# Replacements in an antibody Fv against a Coriobacteriia protein

The target was a putative nucleic acid-binding protein from Coriobacteriia, possibly a single domain of it. The site consisted of helices and adjoining loops, with hydrophobic side chains lying among charged ones.

Target sequence: MVVMDCSAVIEMCRNTQKGRALRQLLLEGEQVMAPDLLKIELRNVVWKYRRAGHLSEKEASLWIQTALGVVDSFVPSDVNIDEAYAEAVLREHPVYDMLYATLARRHACCLFTLDKRLVTVCQEMGVNCIEEVAL

Starting Fv: VH: EVQLVQSGAEVKKPGSSVKVSCKASGYFFFGSYIHWVRQAPGQGLEWIGYISDELDSLKYAQKFQGRVTLTSDKSTSTAYMELSSLRSEDTAVYYCARMVPLGSALDVWGQGTTVTVSS VL: DIQMTQSPSSLSASVGDRVTITCRASEHIDEFLSWYQQKPGKVPKLLIYNADELEEGVPSRFSGSGSGTDFTLTISSLQPEDVATYYCQHYWNGTLTFGQGTRLEIK

Predicted starting complex, target first:
Amino acid sequence: MVVMDCSAVIEMCRNTQKGRALRQLLLEGEQVMAPDLLKIELRNVVWKYRRAGHLSEKEASLWIQTALGVVDSFVPSDVNIDEAYAEAVLREHPVYDMLYATLARRHACCLFTLDKRLVTVCQEMGVNCIEEVAL
Amino acid sequence: EVQLVQSGAEVKKPGSSVKVSCKASGYFFFGSYIHWVRQAPGQGLEWIGYISDELDSLKYAQKFQGRVTLTSDKSTSTAYMELSSLRSEDTAVYYCARMVPLGSALDVWGQGTTVTVSS
Amino acid sequence: DIQMTQSPSSLSASVGDRVTITCRASEHIDEFLSWYQQKPGKVPKLLIYNADELEEGVPSRFSGSGSGTDFTLTISSLQPEDVATYYCQHYWNGTLTFGQGTRLEIK
């Protein structure tokens, strides 16, 4: 079982070396979990590209559907939001990222992210992250 | 490794056409954008257009509208640029380059194809 | 159409110098600006995307900043291998445009 943030889910859907490496790791039948916050973050990313004129309505709908399909289970943010807030205060890091990190910690599983700052914080928290270079 | 491999150099007469190929290897081709960029001798980079076969998406720079045709062949993972009514000022190196979906940059470039237009 | 203006058009600096190249867009383009390096006789290479994101394998002495209309590429400590022409590039409303380029040389 692994936790993915929005950056990792998007990269997995891209046709990049990192995206293919992520897909290969998950072909072993790993379950993907994420906070339901990911549904909001994904739509915000897609909205930015639509505002910029980079995506049609059809392309945007396809991307949202494909990326959401990577996640096997979404966890309601209420489950760990108080823990995430406490960690955000302690580590001076955004609550959004702490939802992912604390979810991974609760399930003793790896967090996949392309955000280097989040990788650093996870190391301090004792959360195993997939390193952005090793992928 | 992800690679874009282009067809060889071309020498053409004014008024003719040229068709340059760009074959992708080392990754899935679908869902990416293939852009075409040229560079005349001693000059900067000039965008021509893009194609994405999977997303049925195609755009040409205004300067090239009516003279350029971008196509692709999914079965061979190959994109094509055809430029017609060639002039001496079309002498340049022509590049293909990839943009990933939800991207804004050209992260993989072909080696370039030199097109020389002379009498 | 959005015009991109790079400054300076050419630049000479010494090894170890901090080098700054700027790019100005005629309209607001959010963060959708990228920087490329092209060494003599080579194909262009992506350095920075989305204004400040470092491409994989690019040395950390390269950094980008800015948003909206004004963008900057910085080399914190110039190295001999950084001799190249540098291009900015926008991608906005399905249209892609390059700046005119900045030629960087070592004194």
């Amino acid at each position: 079982m692994v936790v993915m943030d929005c950056s990792a889910v998007i990269e997995m859907c891209r046709n990049t070396q990192k995206g293919r490496a992520l897909r290969q790791l998950l072909l072993e039948g790993e379950q993907v979990m994420a906070p339901d916050l990911l549904k909001i973050e994904l739509r915000n990313v897609v909205w930015k590209y639509r505002r910029a004129g980079h995506l049609s309505e059809k392309e945007a709908s396809l991307w949202i559907q494909t990326a959401l399909g990577v996640v096997d289970s979404f966890v309601p943010s209420d489950v760990n939001i108080d823990e995430a807030y406490a960690e955000a205060v302690l580590r001076e890091h955004p609550v959004y990222d702490m939802l992912y990190a604390t979810l991974a910690r609760r399930h003793a599983c790896c967090l996949f992210t392309l955000d280097k700052r989040l990788v650093t914080v996870c190391q301090e928290m004792g959360v195993n992250c997939i390193e952005e270079v090793a992928l | 490794e992800v690679q874009l491999v282009q067809s060889g150099a071309e020498v053409k007469k004014p008024g003719s056409s040229v068709k340059v190929s760009c074959k992708a290897s080392g990754y899935f081709f679908f869902g990416s954008y293939i852009h075409w960029v040229r560079q005349a001798p001693g000059q900067g980079l000039e965008w021509i257009g893009y194609i994405s076969d999977e997303l049925d998406s195609l755009k040409y720079a205004q300067k090239f509208q009516g003279r350029v045709t971008l196509t692709s062949d999914k079965s061979t993972s190959t994109a094509y640029m055809e430029l017609s009514s060639l002039r001496s000022e079309d002498t340049a190196v022509y590049y293909c380059a990839r943009m990933v979906p939800l991207g804004s940059a050209l992260d993989v470039w072909g080696q370039g194809t030199t097109v020389t237009v002379s009498s | 159409d959005i015009q991109m203006t790079q400054s300076p058009s050419s630049l000479s600096a010494s090894v170890g110098d901090r080098v700054t190249i700027t790019c100005r867009a005629s309209e607001h383009i959010d963060e959708f600006l990228s920087w490329y390096q092209q060494k003599p006789g080579k194909v262009p290479k992506l350095l920075i995307y989305n204004a400040d994101e470092l491409e994989e394998g690019v040395p950390s002495r390269f950094s980008g900043s800015g948003s909206g209309t004004d963008f900057t590429l910085t080399i914190s400590s110039l190295q001999p291998e950084d001799v190249a022409t540098y291009y900015c590039q926008h991608y906005w409303n399905g249209t892609l445009t390059f700046g005119q380029g900045t030629r960087l040389e070592i004194k």

All structures and binding effects described here were computed, and none was measured. Residues were numbered sequentially along each chain, without an antibody numbering scheme.

At the start, heavy-chain L102 in CDR-H3 lay against target Y49, L55 and W63, and light-chain F32 against target Y49, A52 and H54. Heavy-chain Y33 hydrogen-bonded to target E59, while light-chain D30 and E56 formed salt bridges with target R51 and K18, respectively. This design served as the first running best, and each mutant was built from and compared with the running best of its time.

## Heavy-chain S104->A and light-chain G94->R

Predicted affinity fell with heavy-chain S104->A and light-chain G94->R, and neither was kept. The arginine in CDR-L3 formed a salt bridge with target E59, where glycine had only skimmed the nearby loop. The alanine grazed target H54, whereas serine had no steady contact. Light-chain E56 lost its salt bridge to target K18, which may have offset the gains.

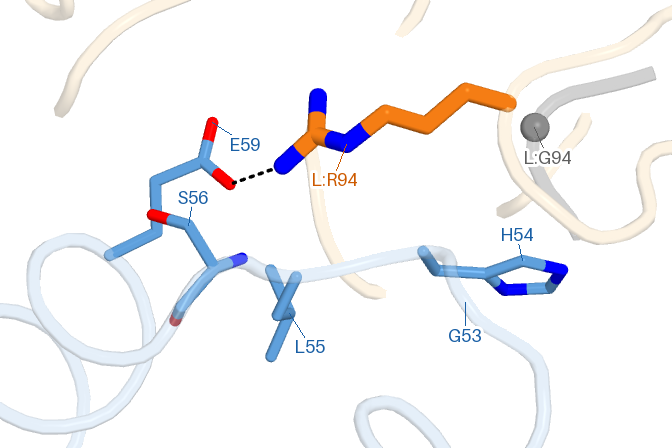
Light-chain G94->R is shown with the old side chain in gray, the new one in orange and target residues, including H54 and E59, in blue. These views use one predicted model apiece and draw its polar contacts as dashes; a bond that most other predictions lack is treated as absent in the text.

## Heavy-chain F30->W

Heavy-chain F30->W left predicted binding essentially unchanged and was not carried forward. In CDR-H1, phenylalanine had brushed target N15, whereas tryptophan rested on target L62 and T66. The added contact brought no evident benefit.

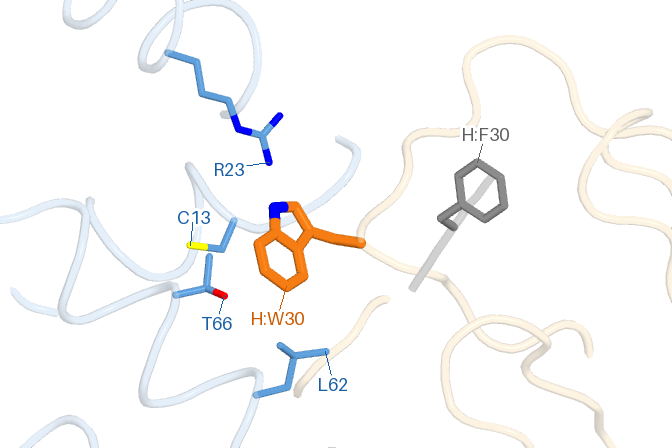
Heavy-chain F30->W is shown near target C13, R23, L62 and T66, with the old binder laid onto the new pose.

## Heavy-chain G103->F and S104->G

The mutant with heavy-chain G103->F and S104->G was a better predicted binder and became the running best. Glycine 103 had made only glancing contact, but phenylalanine settled against target R14 and Y49, plausible partners because an aromatic ring can stack with both arginine and tyrosine. The new glycine 104 lightly touched target H54.

The pose also shifted: heavy-chain E1 reached target R20, and heavy-chain V100 and P101 let go of target R14. The ring's contribution could not be separated from that of the neighbouring glycine.

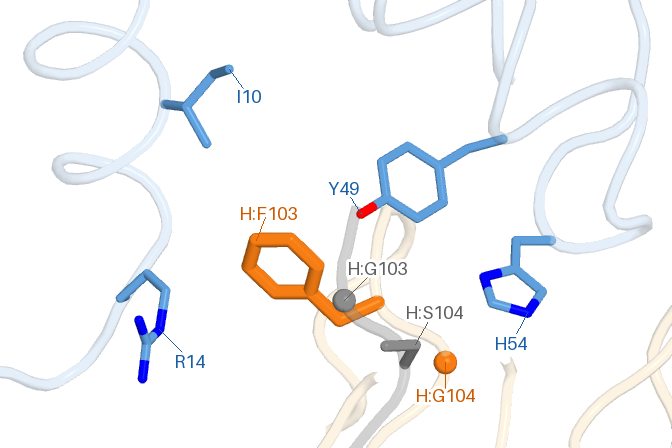
Heavy-chain G103->F and S104->G are shown with target I10, R14, Y49 and H54.

## Heavy-chain F29->Q, L55->N, S57->F and V108->P

Predicted binding was far weaker with heavy-chain F29->Q, L55->N, S57->F and V108->P, and the set was dropped. The mutant could not be placed reliably, so its contacts were unknown. Previously, heavy-chain F29 had lain against target M12, R23 and V70, heavy-chain L55 against target E59 and L62, and heavy-chain V108 against target N15; the serine had hardly reached the target. Polar amides may have suited the hydrophobic contacts poorly, and proline may have distorted the base of CDR-H3.

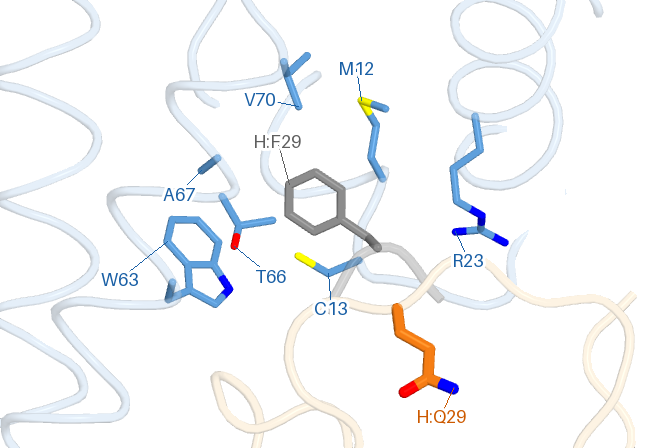
Heavy-chain F29->Q is shown near target M12, R23 and V70, with the mutant laid onto the earlier pose.

## Heavy-chain D107->Q and light-chain F32->G

Together, heavy-chain D107->Q and light-chain F32->G were predicted to impair binding and were discarded. Glutamine hydrogen-bonded to the backbone of target N15, a residue that aspartate had only grazed. Glycine, however, gave up the ring's packing against target Y49, A52 and H54, and neighbouring light-chain E31 lost its salt bridge to target K48. These CDR-L1 losses probably outweighed the new bond.

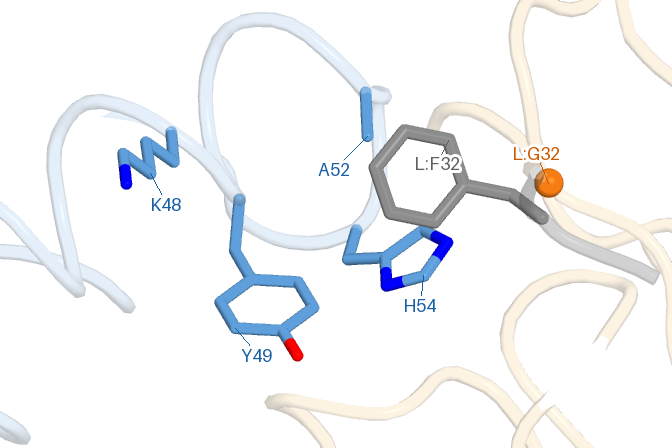
Light-chain F32->G is shown with target K48, Y49, A52 and H54.

## Heavy-chain Y27->T, F103->L and G104->R with light-chain Y91->T

Heavy-chain Y27->T, F103->L and G104->R with light-chain Y91->T had a strongly negative predicted effect, so the running best stood. No dependable binding geometry emerged. The replaced rings had met target R23 (heavy-chain Y27), target R14 and Y49 (heavy-chain F103), and target H54 (light-chain Y91). Their loss, or crowding by an arginine in place of glycine, could have been responsible.

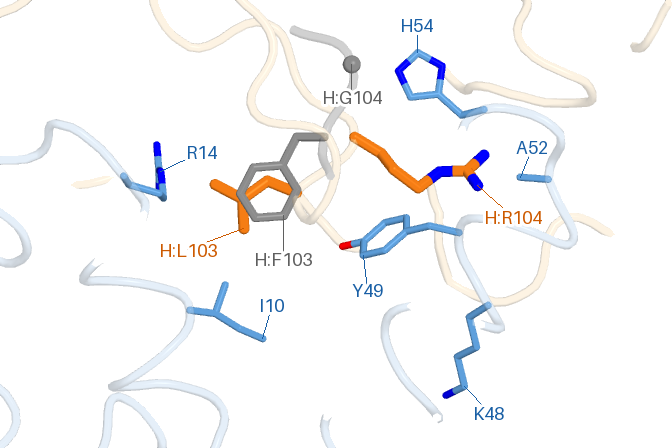
Heavy-chain F103->L and G104->R are shown near target R14, Y49 and H54.

## Light-chain E55->Y and W92->M

Predicted affinity fell sharply with light-chain E55->Y and W92->M, and both were dropped. Glutamate had formed a salt bridge with target R14, while the uncharged tyrosine found no lasting partner. Methionine kept tryptophan's contact with target A52 but not with G53. Light-chain Y49 also lost its hydrogen bond to target R14, suggesting that poorer polar pairing around that arginine was part of the cost.

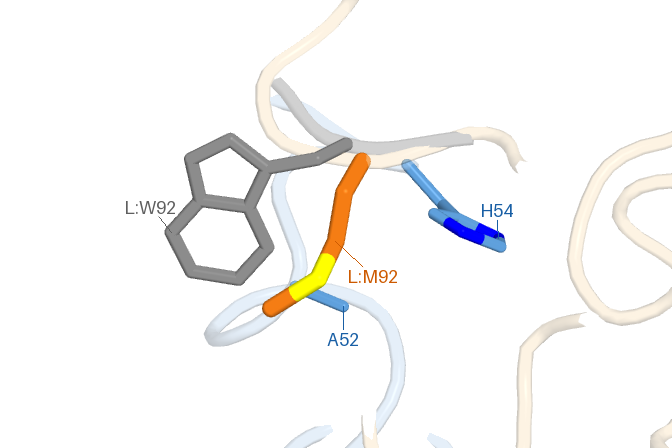
Light-chain W92->M is shown with target A52 and H54, with the old binder laid onto the new pose.

## Light-chain F32->N

Light-chain F32->N gave a poorer predicted binder and was not kept. Asparagine still met target A52 and H54 but no longer reached target Y49, and the salt bridge from light-chain E31 to target K48 disappeared again. New contacts elsewhere, including CDR-H3 packing against target I10, did not compensate. In line with the glycine mutant, this suggested that the ring both covered target Y49 and helped position its acidic neighbour.

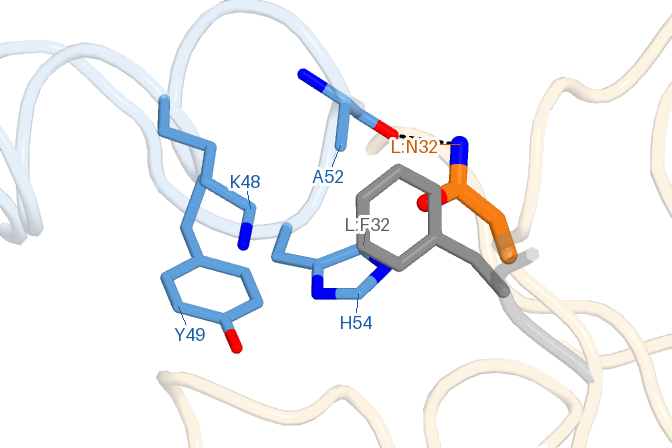
Light-chain F32->N is shown with target K48, Y49, A52 and H54.

## Heavy-chain F29->G

With heavy-chain F29->G, predicted binding was weaker, and the running best stayed. Phenylalanine had nestled against target M12, R23 and V70, whereas glycine merely skimmed target C13 and N15. More distant contacts also went, including that of heavy-chain E1 with target R20. A hydrophobic side chain here appeared to help seat the heavy chain.

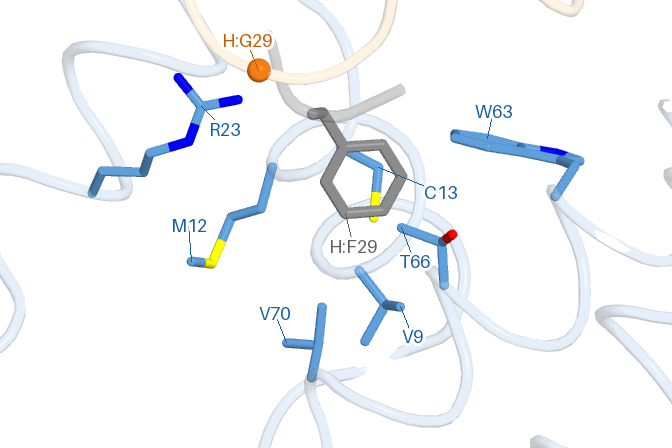
Heavy-chain F29->G is shown near target M12, C13, R23 and V70.

## Heavy-chain Y27->N and V108->L

Heavy-chain Y27->N and V108->L produced a much poorer predicted binder, which was set aside. Tyrosine had leaned on target R23 and valine on target N15, but neither successor held a steady contact. Heavy-chain E1 and V2 also came away from target R20 and N15. This edge of the interface seemed sensitive to side-chain shape, although neither replacement was tested alone.

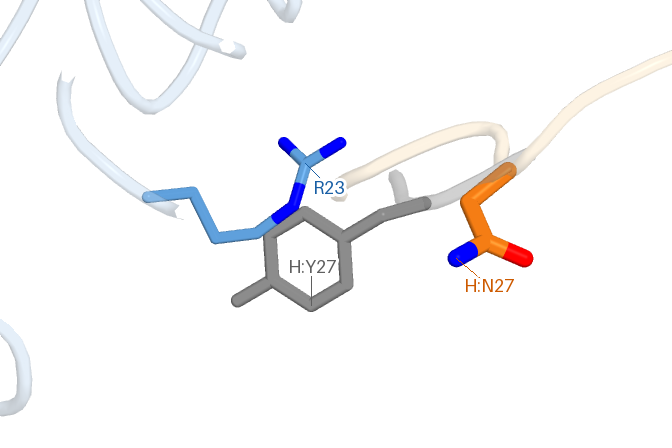
Heavy-chain Y27->N is shown with target R23.

## Heavy-chain F103->V and light-chain N93->D

The predicted effect of heavy-chain F103->V with light-chain N93->D was negative, and neither was retained. Valine scarcely reached target R14 and Y49, which the ring had covered. Aspartate preserved asparagine's hydrogen bond to target G53, as expected for a bond between backbones. Lost aromatic packing was the likelier cause, though the added charge could have contributed.

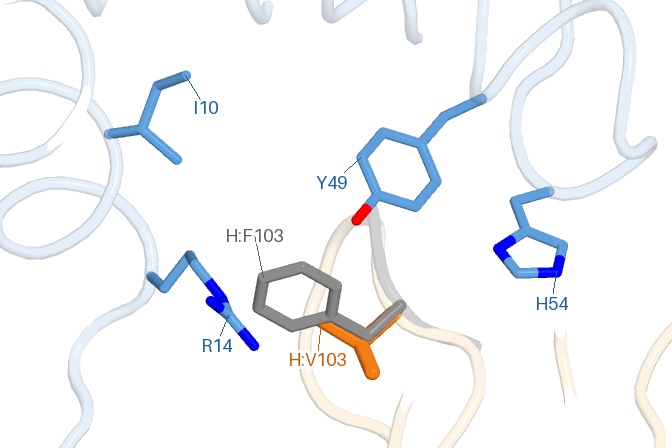
Heavy-chain F103->V is shown with target I10, R14, Y49 and H54.

## Heavy-chain G31->P

Predicted affinity rose with heavy-chain G31->P, and this mutant became the running best. Glycine had made no stable contact, while proline fitted against target L62 and W63. Heavy-chain Y27, F30 and V100 also gained contacts with target L27, M12 and C13, respectively. Proline offers a nonpolar ring and restricts the backbone, so it may have both covered hydrophobic surface and held CDR-H1 in a suitable shape.

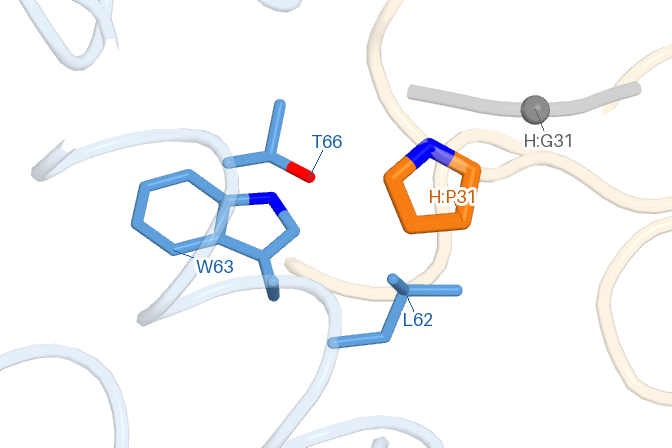
Heavy-chain G31->P is shown with target L62, W63 and T66.

## Heavy-chain Y33->H and L102->W with light-chain E55->W and Y91->S

Heavy-chain Y33->H and L102->W, combined with light-chain E55->W and Y91->S, were predicted to impair binding and were not adopted. Histidine kept the hydrogen bond to target E59, and serine added hydrogen bonding to target H54. Heavy-chain W102 retained leucine's contacts with target I10, Y49 and W63 and extended to C13, L42 and V46.

However, light-chain W55 exchanged the salt bridge with target R14 for packing, and heavy-chain F103 lost target Y49. These losses may have mattered more than the added contacts.

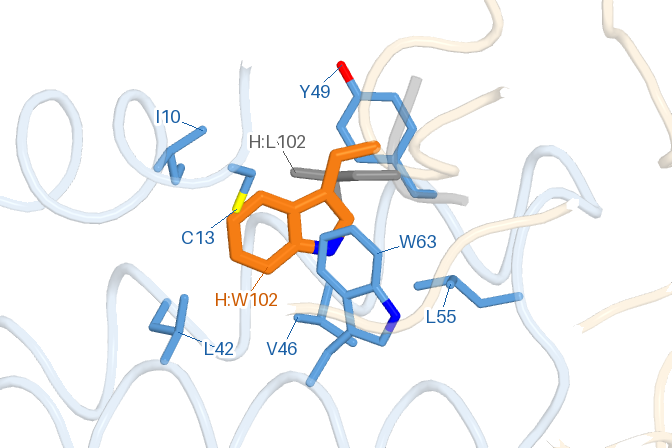
Heavy-chain L102->W is shown among target I10, C13, L42, V46, Y49 and W63.

## Heavy-chain D107->E

The predicted effect of heavy-chain D107->E was about neutral, leaving the running best in place. Aspartate had only brushed target N15. The longer glutamate hydrogen-bonded to that residue's backbone and formed a salt bridge with target R14. The contacts did not explain the lack of improvement.

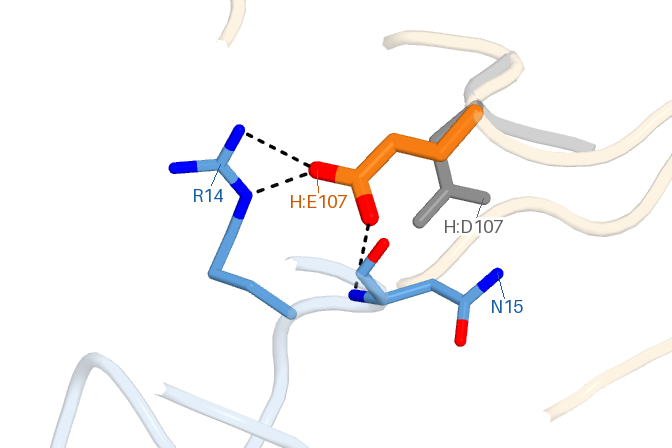
Heavy-chain D107->E is shown with target R14 and N15.

## Heavy-chain F29->L, P101->L and D107->E with light-chain D30->E

Predicted binding was stronger with heavy-chain F29->L, P101->L and D107->E plus light-chain D30->E, and all entered the running best. Heavy-chain L29 kept target M12 and T66 while giving up R23, L26 and V70. Heavy-chain L101 touched target L55, as proline had. Heavy-chain E107 again engaged target R14 and N15, and light-chain E30 restored a salt bridge with target R51 that the shorter aspartate no longer held.

Since D107->E alone had been neutral, the gain presumably depended on the other replacements or on the combination.

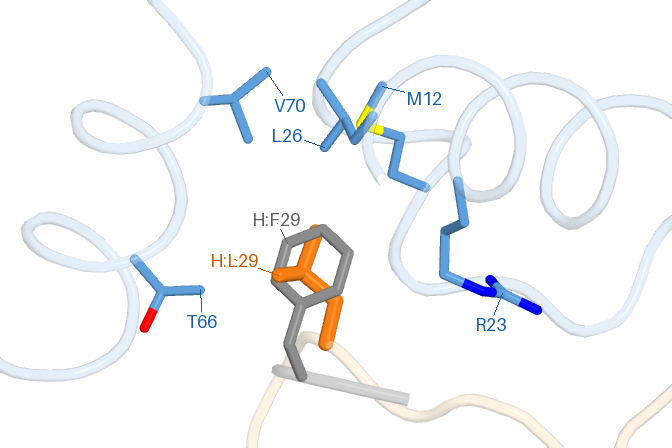
Heavy-chain F29->L is shown with target M12, R23, L26, T66 and V70.

## Heavy-chain F103->G and E107->D

Heavy-chain F103->G and E107->D, both returns to starting residues, made predicted affinity fall steeply and were discarded. Glycine lost the close packing against target R14 and Y49, and aspartate lost the salt bridge to target R14 and the hydrogen bond to target N15. Stripping aromatic and acidic partners from the same arginine may have accounted for the size of the drop.

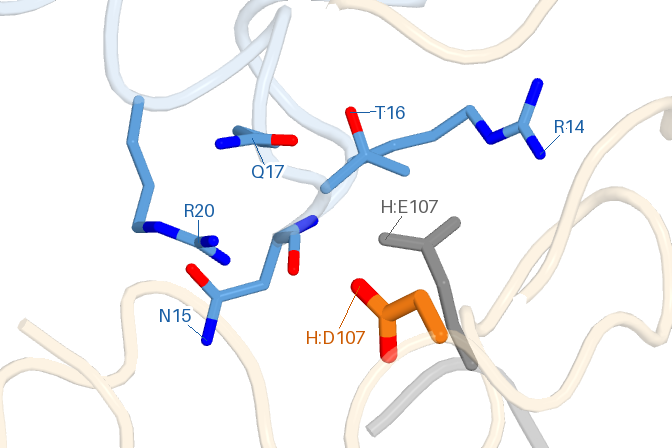
Heavy-chain E107->D is shown near target R14, N15 and T16.

## Heavy-chain L102->I

Predicted affinity stayed about level with heavy-chain L102->I, which was not carried forward. Isoleucine lost leucine's contact with target V45 but still met target Y49 and W63, and its backbone still hydrogen-bonded to target H54. Either aliphatic shape seemed acceptable.

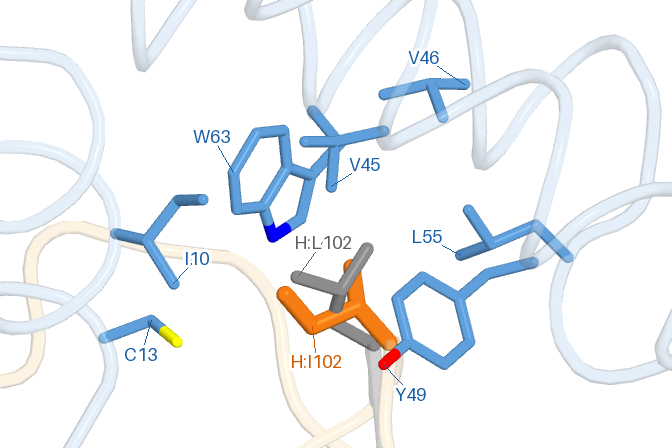
Heavy-chain L102->I is shown near target V45, Y49 and W63.

## The overall best design

The overall best carried heavy-chain F29->L, G31->P, P101->L, G103->F, S104->G and D107->E, with light-chain D30->E. It was a far better predicted binder than the start, and its interface was modelled with confidence.

Final Fv: VH: EVQLVQSGAEVKKPGSSVKVSCKASGYFLFPSYIHWVRQAPGQGLEWIGYISDELDSLKYAQKFQGRVTLTSDKSTSTAYMELSSLRSEDTAVYYCARMVLLFGALEVWGQGTTVTVSS VL: DIQMTQSPSSLSASVGDRVTITCRASEHIEEFLSWYQQKPGKVPKLLIYNADELEEGVPSRFSGSGSGTDFTLTISSLQPEDVATYYCQHYWNGTLTFGQGTRLEIK

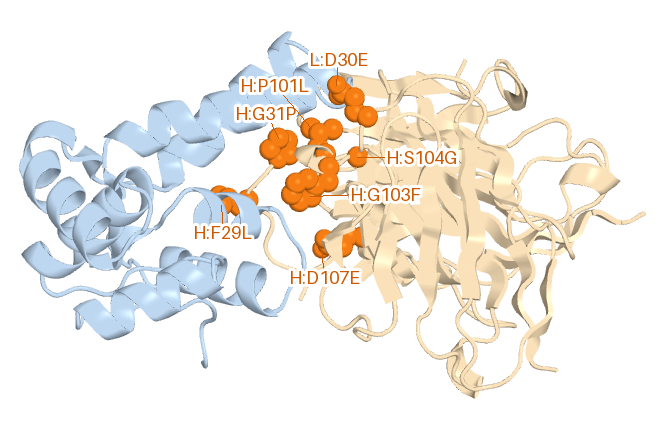
The whole final complex is shown with the target in pale blue, the binder in pale orange and side chains that differ from the start as orange spheres.

## What this target wanted from a binder

The predictions favored aromatic rings around target Y49, supplied by heavy-chain F103 (introduced together with G104) and light-chain F32. Beside them, leucine or isoleucine at heavy-chain 102 spanned target Y49 and W63. In CDR-H1, they favored proline at heavy-chain 31 against target L62 and a hydrophobic residue at heavy-chain 29 against target M12.

The favored design also met the target's basic residues with glutamates: light-chain E55 and heavy-chain E107 at target R14, light-chain E31 at target K48, and light-chain E30 at target R51. No single replacement demonstrated a gain from any of these salt bridges.

The clearest things to avoid were glycine at heavy-chain 29 and loss of the ring at light-chain 32. Predicted binding was also weaker whenever heavy-chain Y27, F103 or V108, or light-chain E55 or Y91, was replaced, though always alongside other changes. Extra bulk and extra contacts were unreliable guides, since no mutant that introduced tryptophan was predicted to improve binding.